# Designing a minibinder for a MOSC domain protein

The target is a MOSC domain-containing protein from a Rhodospirillaceae bacterium.

Target sequence: MIKGRVVSLFTTPNGANKMISANHLSCVAGKGIEGDRYALGTGTYSKKPEPGRQLTIIEIEELEALKDHTNISCLPEQCRRNVISEGIRLNDLIGKIISIGTVQLRVHRLCQPCGYLEGKLKKPGLKDALWDKGGVRCEVLNDGKIMVENDISLVE

Starting binder: GMTREEYIKEAFKLQKKYPQEFIKFVEKEGGDAAEDDIMENESELVVSDPTYKVLKKFVKKKLN

Co-folded model of the target and the binder:
Amino acid sequence: MIKGRVVSLFTTPNGANKMISANHLSCVAGKGIEGDRYALGTGTYSKKPEPGRQLTIIEIEELEALKDHTNISCLPEQCRRNVISEGIRLNDLIGKIISIGTVQLRVHRLCQPCGYLEGKLKKPGLKDALWDKGGVRCEVLNDGKIMVENDISLVE
Amino acid sequence: GMTREEYIKEAFKLQKKYPQEFIKFVEKEGGDAAEDDIMENESELVVSDPTYKVLKKFVKKKLN
């Protein structure tokens, strides 16, 4: 049985601010993460709100492979994802339901890197190198807390 | 004239070519709200009306 774990957690109240390391995320069904930019509405001027924007996850292995294959460094706190996972292939789980601790999430789609972040970090090539490797966007299905070291597993 | 979609696509082409100039322009003209909108939505080529106006202005600056 494939079983991942949470390595680190991040939120920010404002999309232009640096991500803030956290020991837990308080998840609310249908809204996302308390105190995070999506759930607060502070970071969205988009006319296209979607449930799949509530929580993002990237595999630490993708950041490690980025460094190994391209010598580009993107630290967990720089990649702007909420959950850093280890030991589970998220790209294979599009459309599935996973659990992190007691919180169930629907995996909606790939979360692609953006050129704007590449420019802000001054890391040419970052967007292309992480294309299809930037993690996944998820919908929060029930209330609960996600904690560092929680198990991540496929529910079905 | 160009459509909204064509302006957005051209803006992100210009971002690739002039990344630091693009960032400075967005920071100045659109502030944190525009930056957040772009970071969240660039890959889907859909931005809010205020952000679109910033992108359109940048494209016109670079094309003219």

All structures here are computed, and each effect on binding is a prediction drawn from the modelled interface, not a measurement.

## Helices 1 to 3 and the following loop

The first mutant is I23Y, and binding after this replacement is predicted to be weaker than in the starting design. Binder I23, in helix 2, rests against target Y116, G119 and K120. Tyrosine reaches the same three residues, but other contacts disappear: binder Q15 leaves target Y116, binder E27 loses its salt bridge to target K120, and binder E40 loses a backbone hydrogen bond with target R53. The larger ring may fit only by displacing its neighbours. We keep isoleucine.

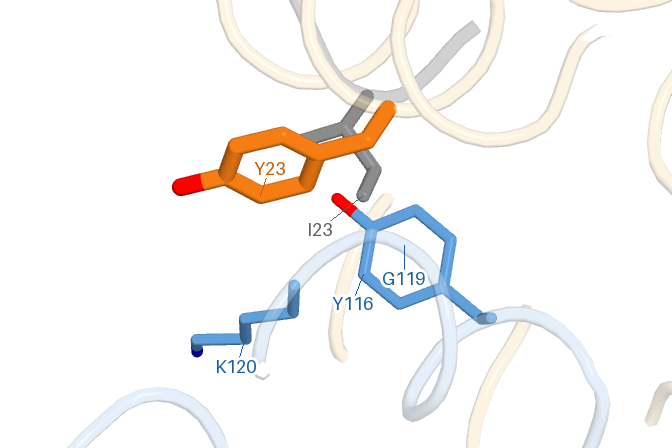
I23Y beside target Y116, G119 and K120, with the old side chain in gray, the new one in orange and target residues in blue. Dashes in these pictures mark polar contacts in a single prediction; only those that persist from model to model count as bonds in the text.

Predicted affinity for the Q15R+D37E mutant goes down sharply. In the starting design, Q15 of helix 1 lies against target G115 and Y116, and D37 of helix 3 lies against target Y45. The mutant has no reliable placement on the target, so its new contacts cannot be read. Arginine may be unwelcome near the positive charge of target K127, but the longer acid at position 37 could also be responsible. Neither replacement is kept.

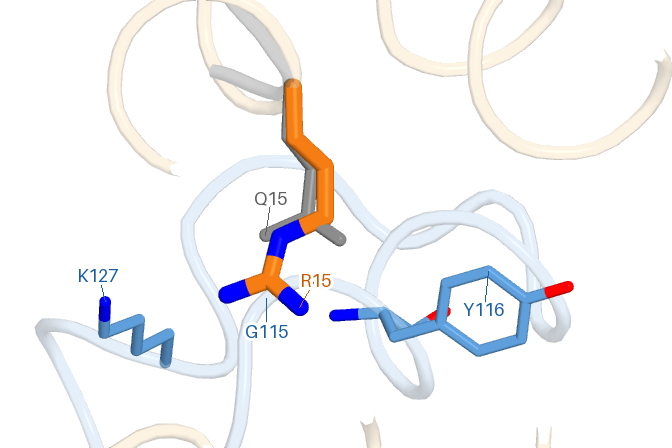
Q15R, laid onto the earlier design's pose, with target G115, Y116 and K127.

With F22M+E42F, the binder is expected to grip the target far worse, and the model cannot settle on a bound arrangement. Binder F22, in helix 2, sets its ring against target Y116. Binder E42, in the loop after helix 3, touches target C114, hydrogen-bonds to the backbone of G115 and Y116, and forms a salt bridge with K127. A phenylalanine side chain can make none of those polar bonds. That is a plausible cause, though losing the ring at position 22 may contribute. The starting design stands.

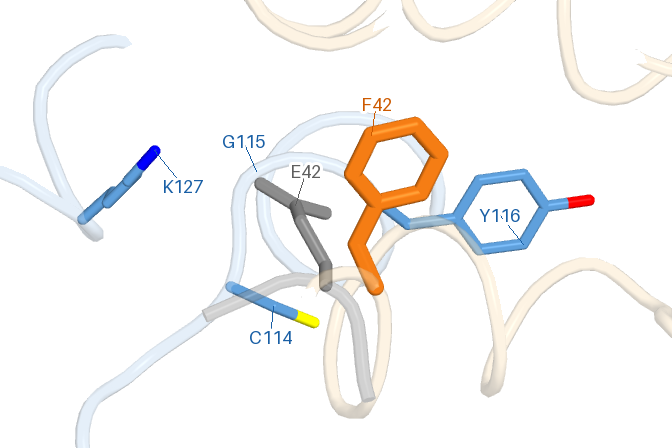
E42F, laid onto the earlier design's pose, with target C114, G115, Y116 and K127.

In the prediction, I23K+E40D appears to compromise binding severely, leaving no trustworthy complex. Lysine at binder position 23 puts a positive charge where isoleucine touched target K120. Binder E40, in helix 3, forms salt bridges with target R53 and R137, and aspartate keeps the charge but is one carbon shorter. Repulsion, lost reach or both could explain the result, and we discard the pair.

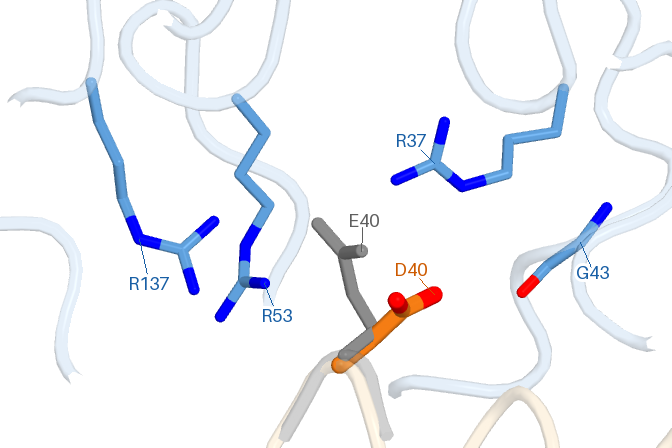
E40D, laid onto the earlier design's pose, with target R37, G43, R53 and R137.

Once F22Y+E27R is made, the modelled interaction with the target is badly undermined, and the binder's position becomes uncertain. Both residues belong to helix 2. F22Y adds a hydroxyl to the ring that meets target Y116, while E27R turns the acidic partner of target K120 into a like charge. Charge reversal is the more obvious suspect, but this mutant cannot separate the two. We stay with the starting design.

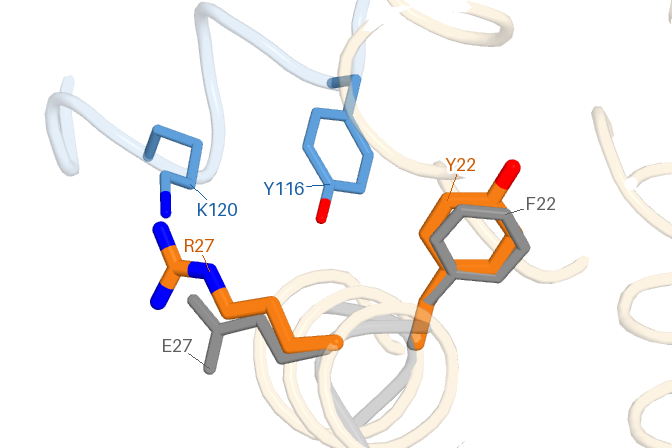
E27R and F22Y, laid onto the earlier design's pose, with target Y116 and K120.

## Along helix 3

Binding after A33D+L45G is predicted to be stronger. Binder A33, in helix 3, rests on target Y45, whereas the new aspartate only grazes it. Binder position 45, in the following loop, makes no lasting target contact as either leucine or glycine. The contacts therefore do not explain the gain. Aspartate often suits the beginning of a helix, and glycine lets a loop turn more freely, so either might help indirectly. Both carry forward in the best design so far.

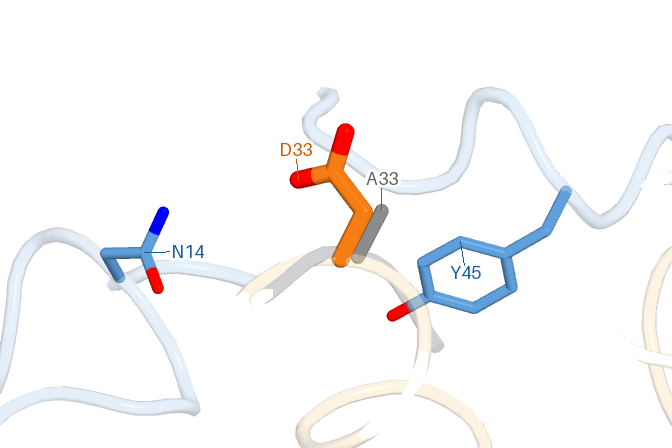
A33D with target N14 and Y45.

Predicted affinity for the D36E mutant stays about the same. Binder D36, in helix 3, touches target G15. The longer glutamate keeps that contact, reaches target Y45 and R37, and forms a salt bridge with the arginine. Added contacts need not bring a net gain, perhaps because a charged pair must give up water and flexibility to form. We retain D36.

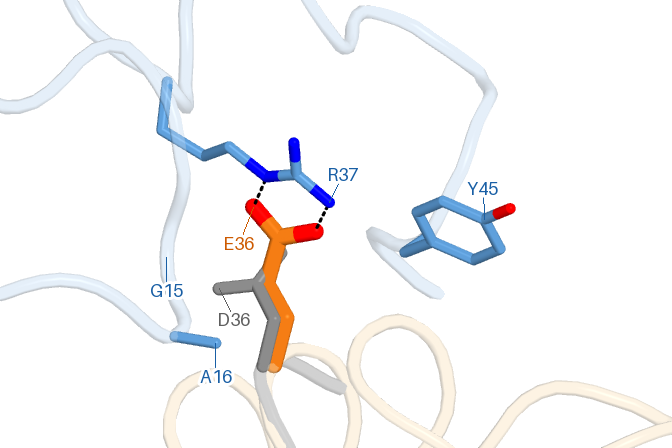
D36E with target G15, A16, R37 and Y45.

With I23A+E35M, the binder is predicted to grip the target much worse, and no dependable docking emerges. Binder E35, in helix 3, lies against target Y116, hydrogen-bonds to it and pairs with target K120. Methionine has similar length but lacks the carboxylate, while alanine at binder position 23 removes most of a side chain touching those same two residues. The pair probably strips this patch of both packing and polar support, and it is dropped.

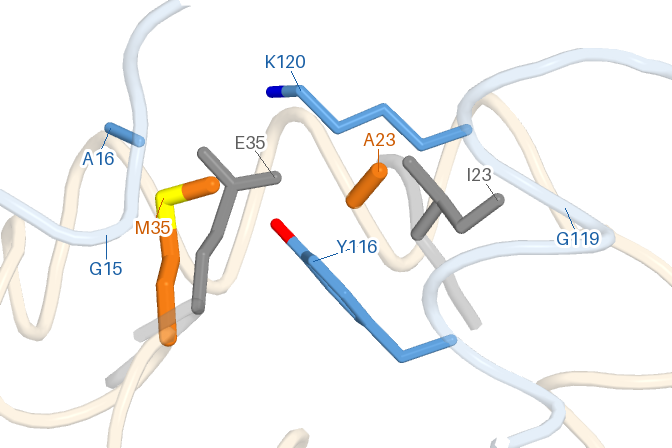
E35M and I23A with target G15, A16, Y116, G119 and K120.

The replacement I38V appears to compromise computed binding. Binder I38, in helix 3, is another neighbour of target Y116. Valine still touches that ring, and binder D37 even picks up a contact with target T44. Valine has one carbon fewer, however, and favors helices less, so looser packing or a less stable helix could account for the loss. Isoleucine stays.

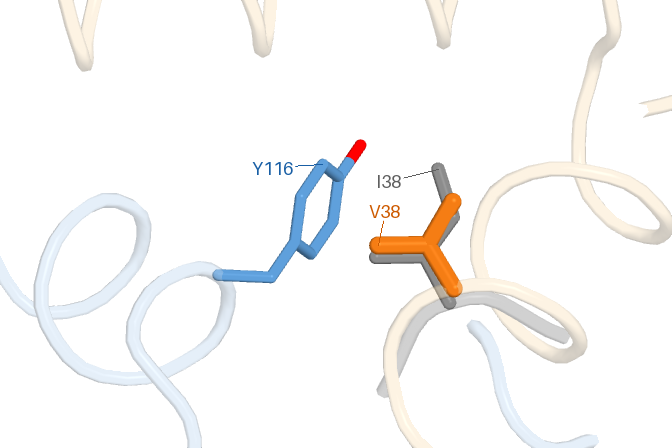
I38V with target Y116.

Once M39Y is made, the predicted interaction with the target is strengthened. Binder M39, in helix 3, lies against target C114 and Y116. Tyrosine gives up C114, keeps Y116 and extends to target R80 and L117. Elsewhere, binder K16 gains a salt bridge to target D128, and binder E40 recovers its salt bridge and backbone hydrogen bond with target R137.

An aromatic ring can lie against both a leucine and an arginine, which may let it fill this site better and steady the surrounding interface. Because the replacement comes alone, we can credit the gain to it. Y39 joins the best design so far.

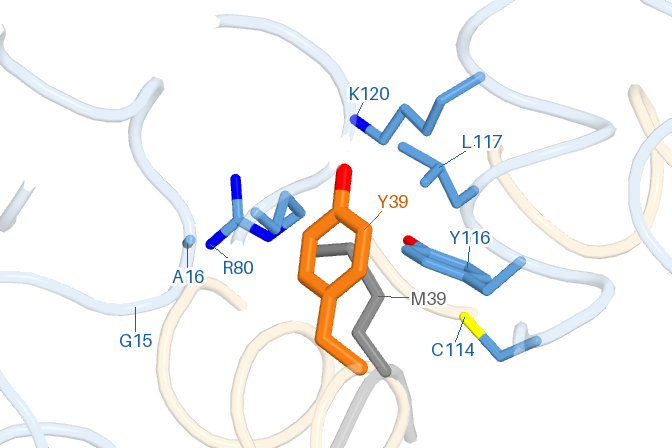
M39Y with target G15, A16, R80, C114, Y116, L117 and K120.

Binding after D33E+V46P is computed to be stronger. Binder D33 only brushes target G43 and Y45, whereas the longer glutamate settles against Y45. Binder position 46 has no persistent target contact before or after, but its loop engages further. Binder S43 now hydrogen-bonds to the backbone of target P113 and touches target W131, and binder E44 lies against target R137. In exchange, binder Q15 no longer packs against target Y116, and binder E40 loses its backbone hydrogen bonds with target R53 and R137.

Proline may hold the loop in a useful shape, or glutamate's reach may matter more. We cannot tell which, and both replacements enter the best design so far.

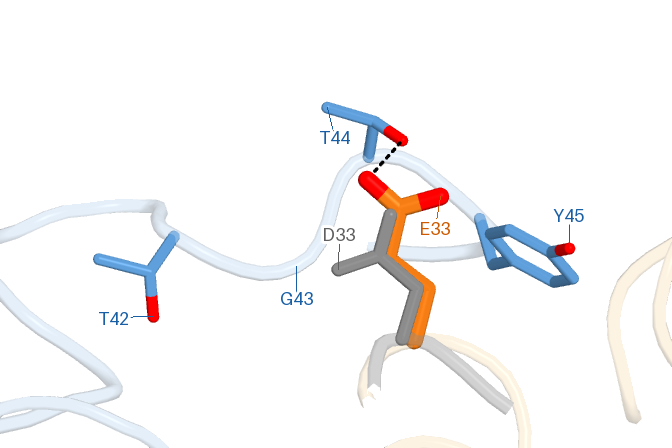
D33E with target T42, G43, T44 and Y45.

## The loop and the surrounding helices

Predicted affinity for the F22I+E44A mutant goes down steeply, and the model finds no convincing way to seat it. Binder E44, in the loop, forms salt bridges with target R53, R109 and R137, none of which alanine can make. Isoleucine at binder position 22 also removes a ring from beside target Y116. Leaving an arginine cluster without this acid seems costly, although the two effects are not separated. Both replacements are set aside.

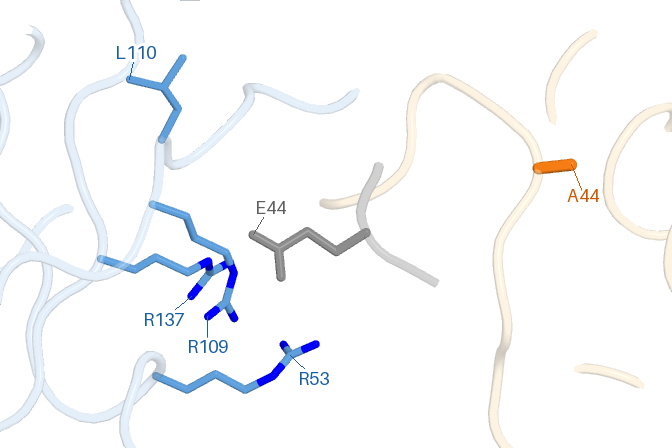
E44A, laid onto the earlier design's pose, with target R53, R109, L110 and R137.

With E27N+E42N, the binder is expected to grip the target far worse, with no clear bound position. Binder E27 pairs with target K120, and binder E42 with target K127. Asparagine can still hydrogen-bond, but it is shorter and uncharged. The result suggests that polarity alone is not enough in at least one of these positions. We keep both glutamates.

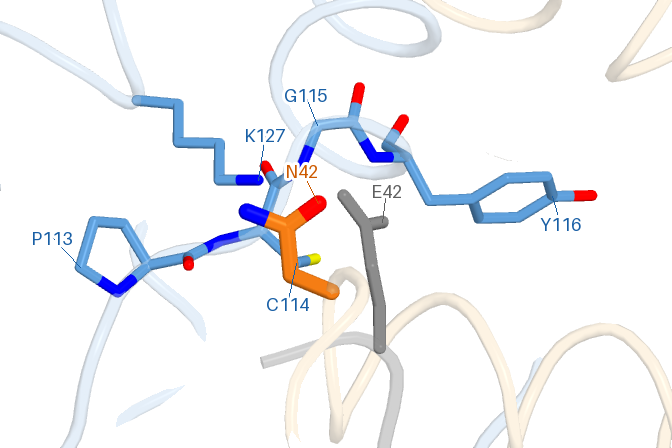
E42N, laid onto the earlier design's pose, with target P113, C114, G115, Y116 and K127.

In the model, Y39D+T51F appears to compromise binding heavily, and the placement is unreliable. Aspartate substitutes a small charged group for the binder ring that spans target R80, Y116 and L117. This fits the idea that position 39 needs bulk and nonpolar surface. Yet phenylalanine also adds bulk in helix 4, where binder T51 only skims target Y45, so the cause remains shared or uncertain. Neither is adopted.

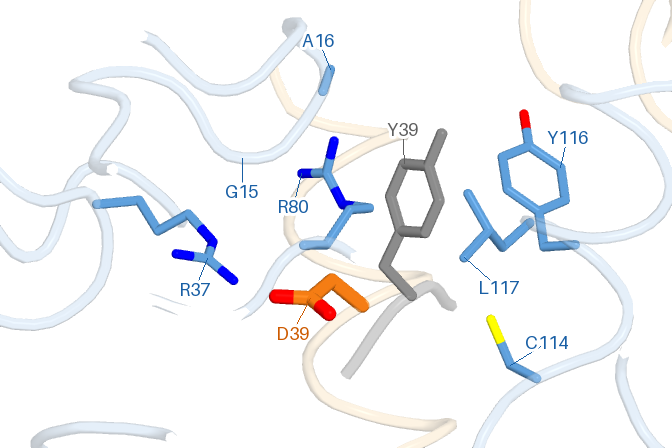
Y39D, laid onto the earlier design's pose, with target G15, A16, R37, R80, C114, Y116 and L117.

Once Q15W+E42M is made, the predicted interaction is severely undermined, and no credible complex forms. In the best design so far, binder Q15 and E42 both hydrogen-bond to the backbone of target Y116. Tryptophan may crowd that spot, and methionine cannot reproduce the carboxylate's bonds there or to target K127. Every mutant lacking E42 has fared badly, though each carries a second replacement. We leave both positions unchanged.

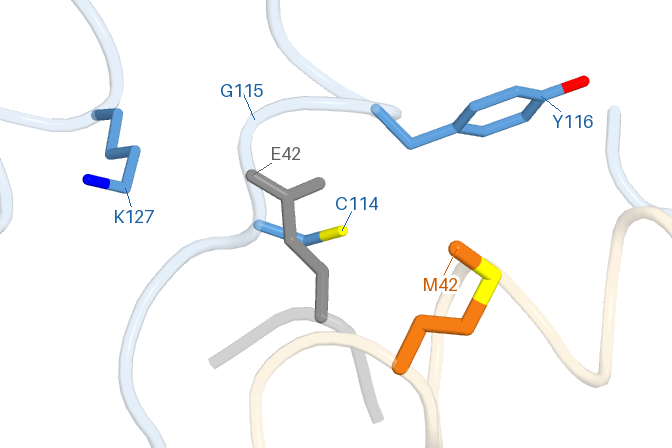
E42M with target C114, G115, Y116 and K127.

Binding after A34W+S48N is predicted to be far weaker, with the binder's location poorly defined. Binder A34, in helix 3, makes only glancing contact with target Y45, while binder S48, in the loop, rests against it. Both replacements enlarge small side chains, so crowding near that ring or disruption of the binder's own fold is plausible. The small residues stay.

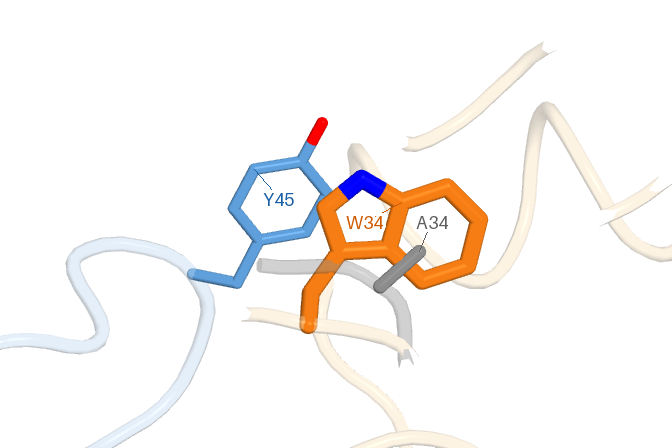
A34W, laid onto the earlier design's pose, with target Y45.

Predicted affinity for the Q20Y+E27Y mutant goes down greatly, and the model offers no firm placement. In helix 2, binder Q20 hydrogen-bonds to the backbone of target G119 and touches K122, while binder E27 pairs with target K120. Two tyrosines add bulk at the expense of the amide and the negative charge. As with arginine and asparagine at position 27, the lost salt bridge is a possible cause that is never isolated. This pair is not kept.

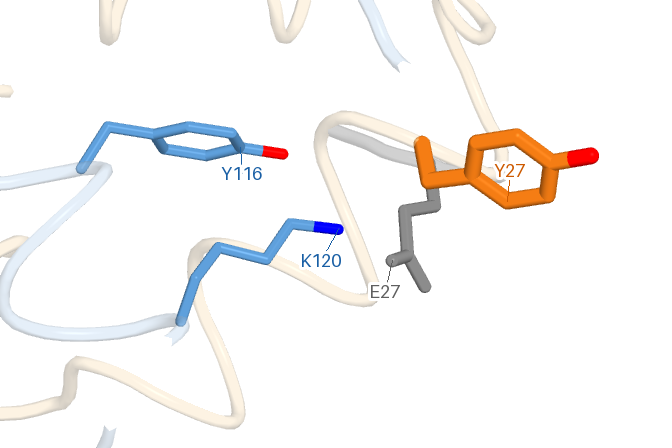
E27Y, laid onto the earlier design's pose, with target Y116 and K120.

## The complete interface

The best design overall comes from the D33E+V46P mutant and differs from the start by A33E+M39Y+L45G+V46P. Its interface is modelled with confidence, and its predicted binding is far stronger than that of the starting design.

Final binder: GMTREEYIKEAFKLQKKYPQEFIKFVEKEGGDEAEDDIYENESEGPVSDPTYKVLKKFVKKKLN

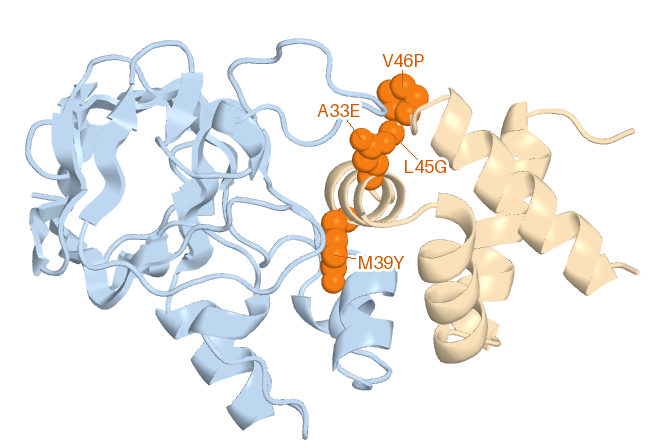
The whole final complex, with the target in pale blue, the binder in pale orange and side chains that differ from the start as orange spheres.

The predictions favor a close-fitting, largely nonpolar surround for target Y116, supplied by binder F22, I23, V26, I38 and Y39. Single replacements give the clearest evidence: isoleucine beats tyrosine at position 23 and valine at 38, while tyrosine beats methionine at 39, where it also reaches target R80 and L117.

Around this core, they favor acids facing the target's basic residues. Binder E27 and E35 meet target K120, E42 meets K127, E40 meets R37 and R137, and E44 meets R53, R109 and R137. Polar groups on binder Q15, Q20, E42 and S43 bond to the target backbone between P113 and G119, and binder K16 pairs with target D128. Support for the individual residues is less direct here, coming from modelled contacts and, for some, paired replacements.

Near target Y45, the favored design has glutamate at binder position 33 and small residues at 34 and 48. Its loop carries glycine and proline at binder positions 45 and 46, which may contribute through shape. The predictions argue against neutralizing, reversing or shortening the acids that form salt bridges, against bulky rings at binder positions 15, 20, 23 and 34, and against shrinking the side chains that surround target Y116.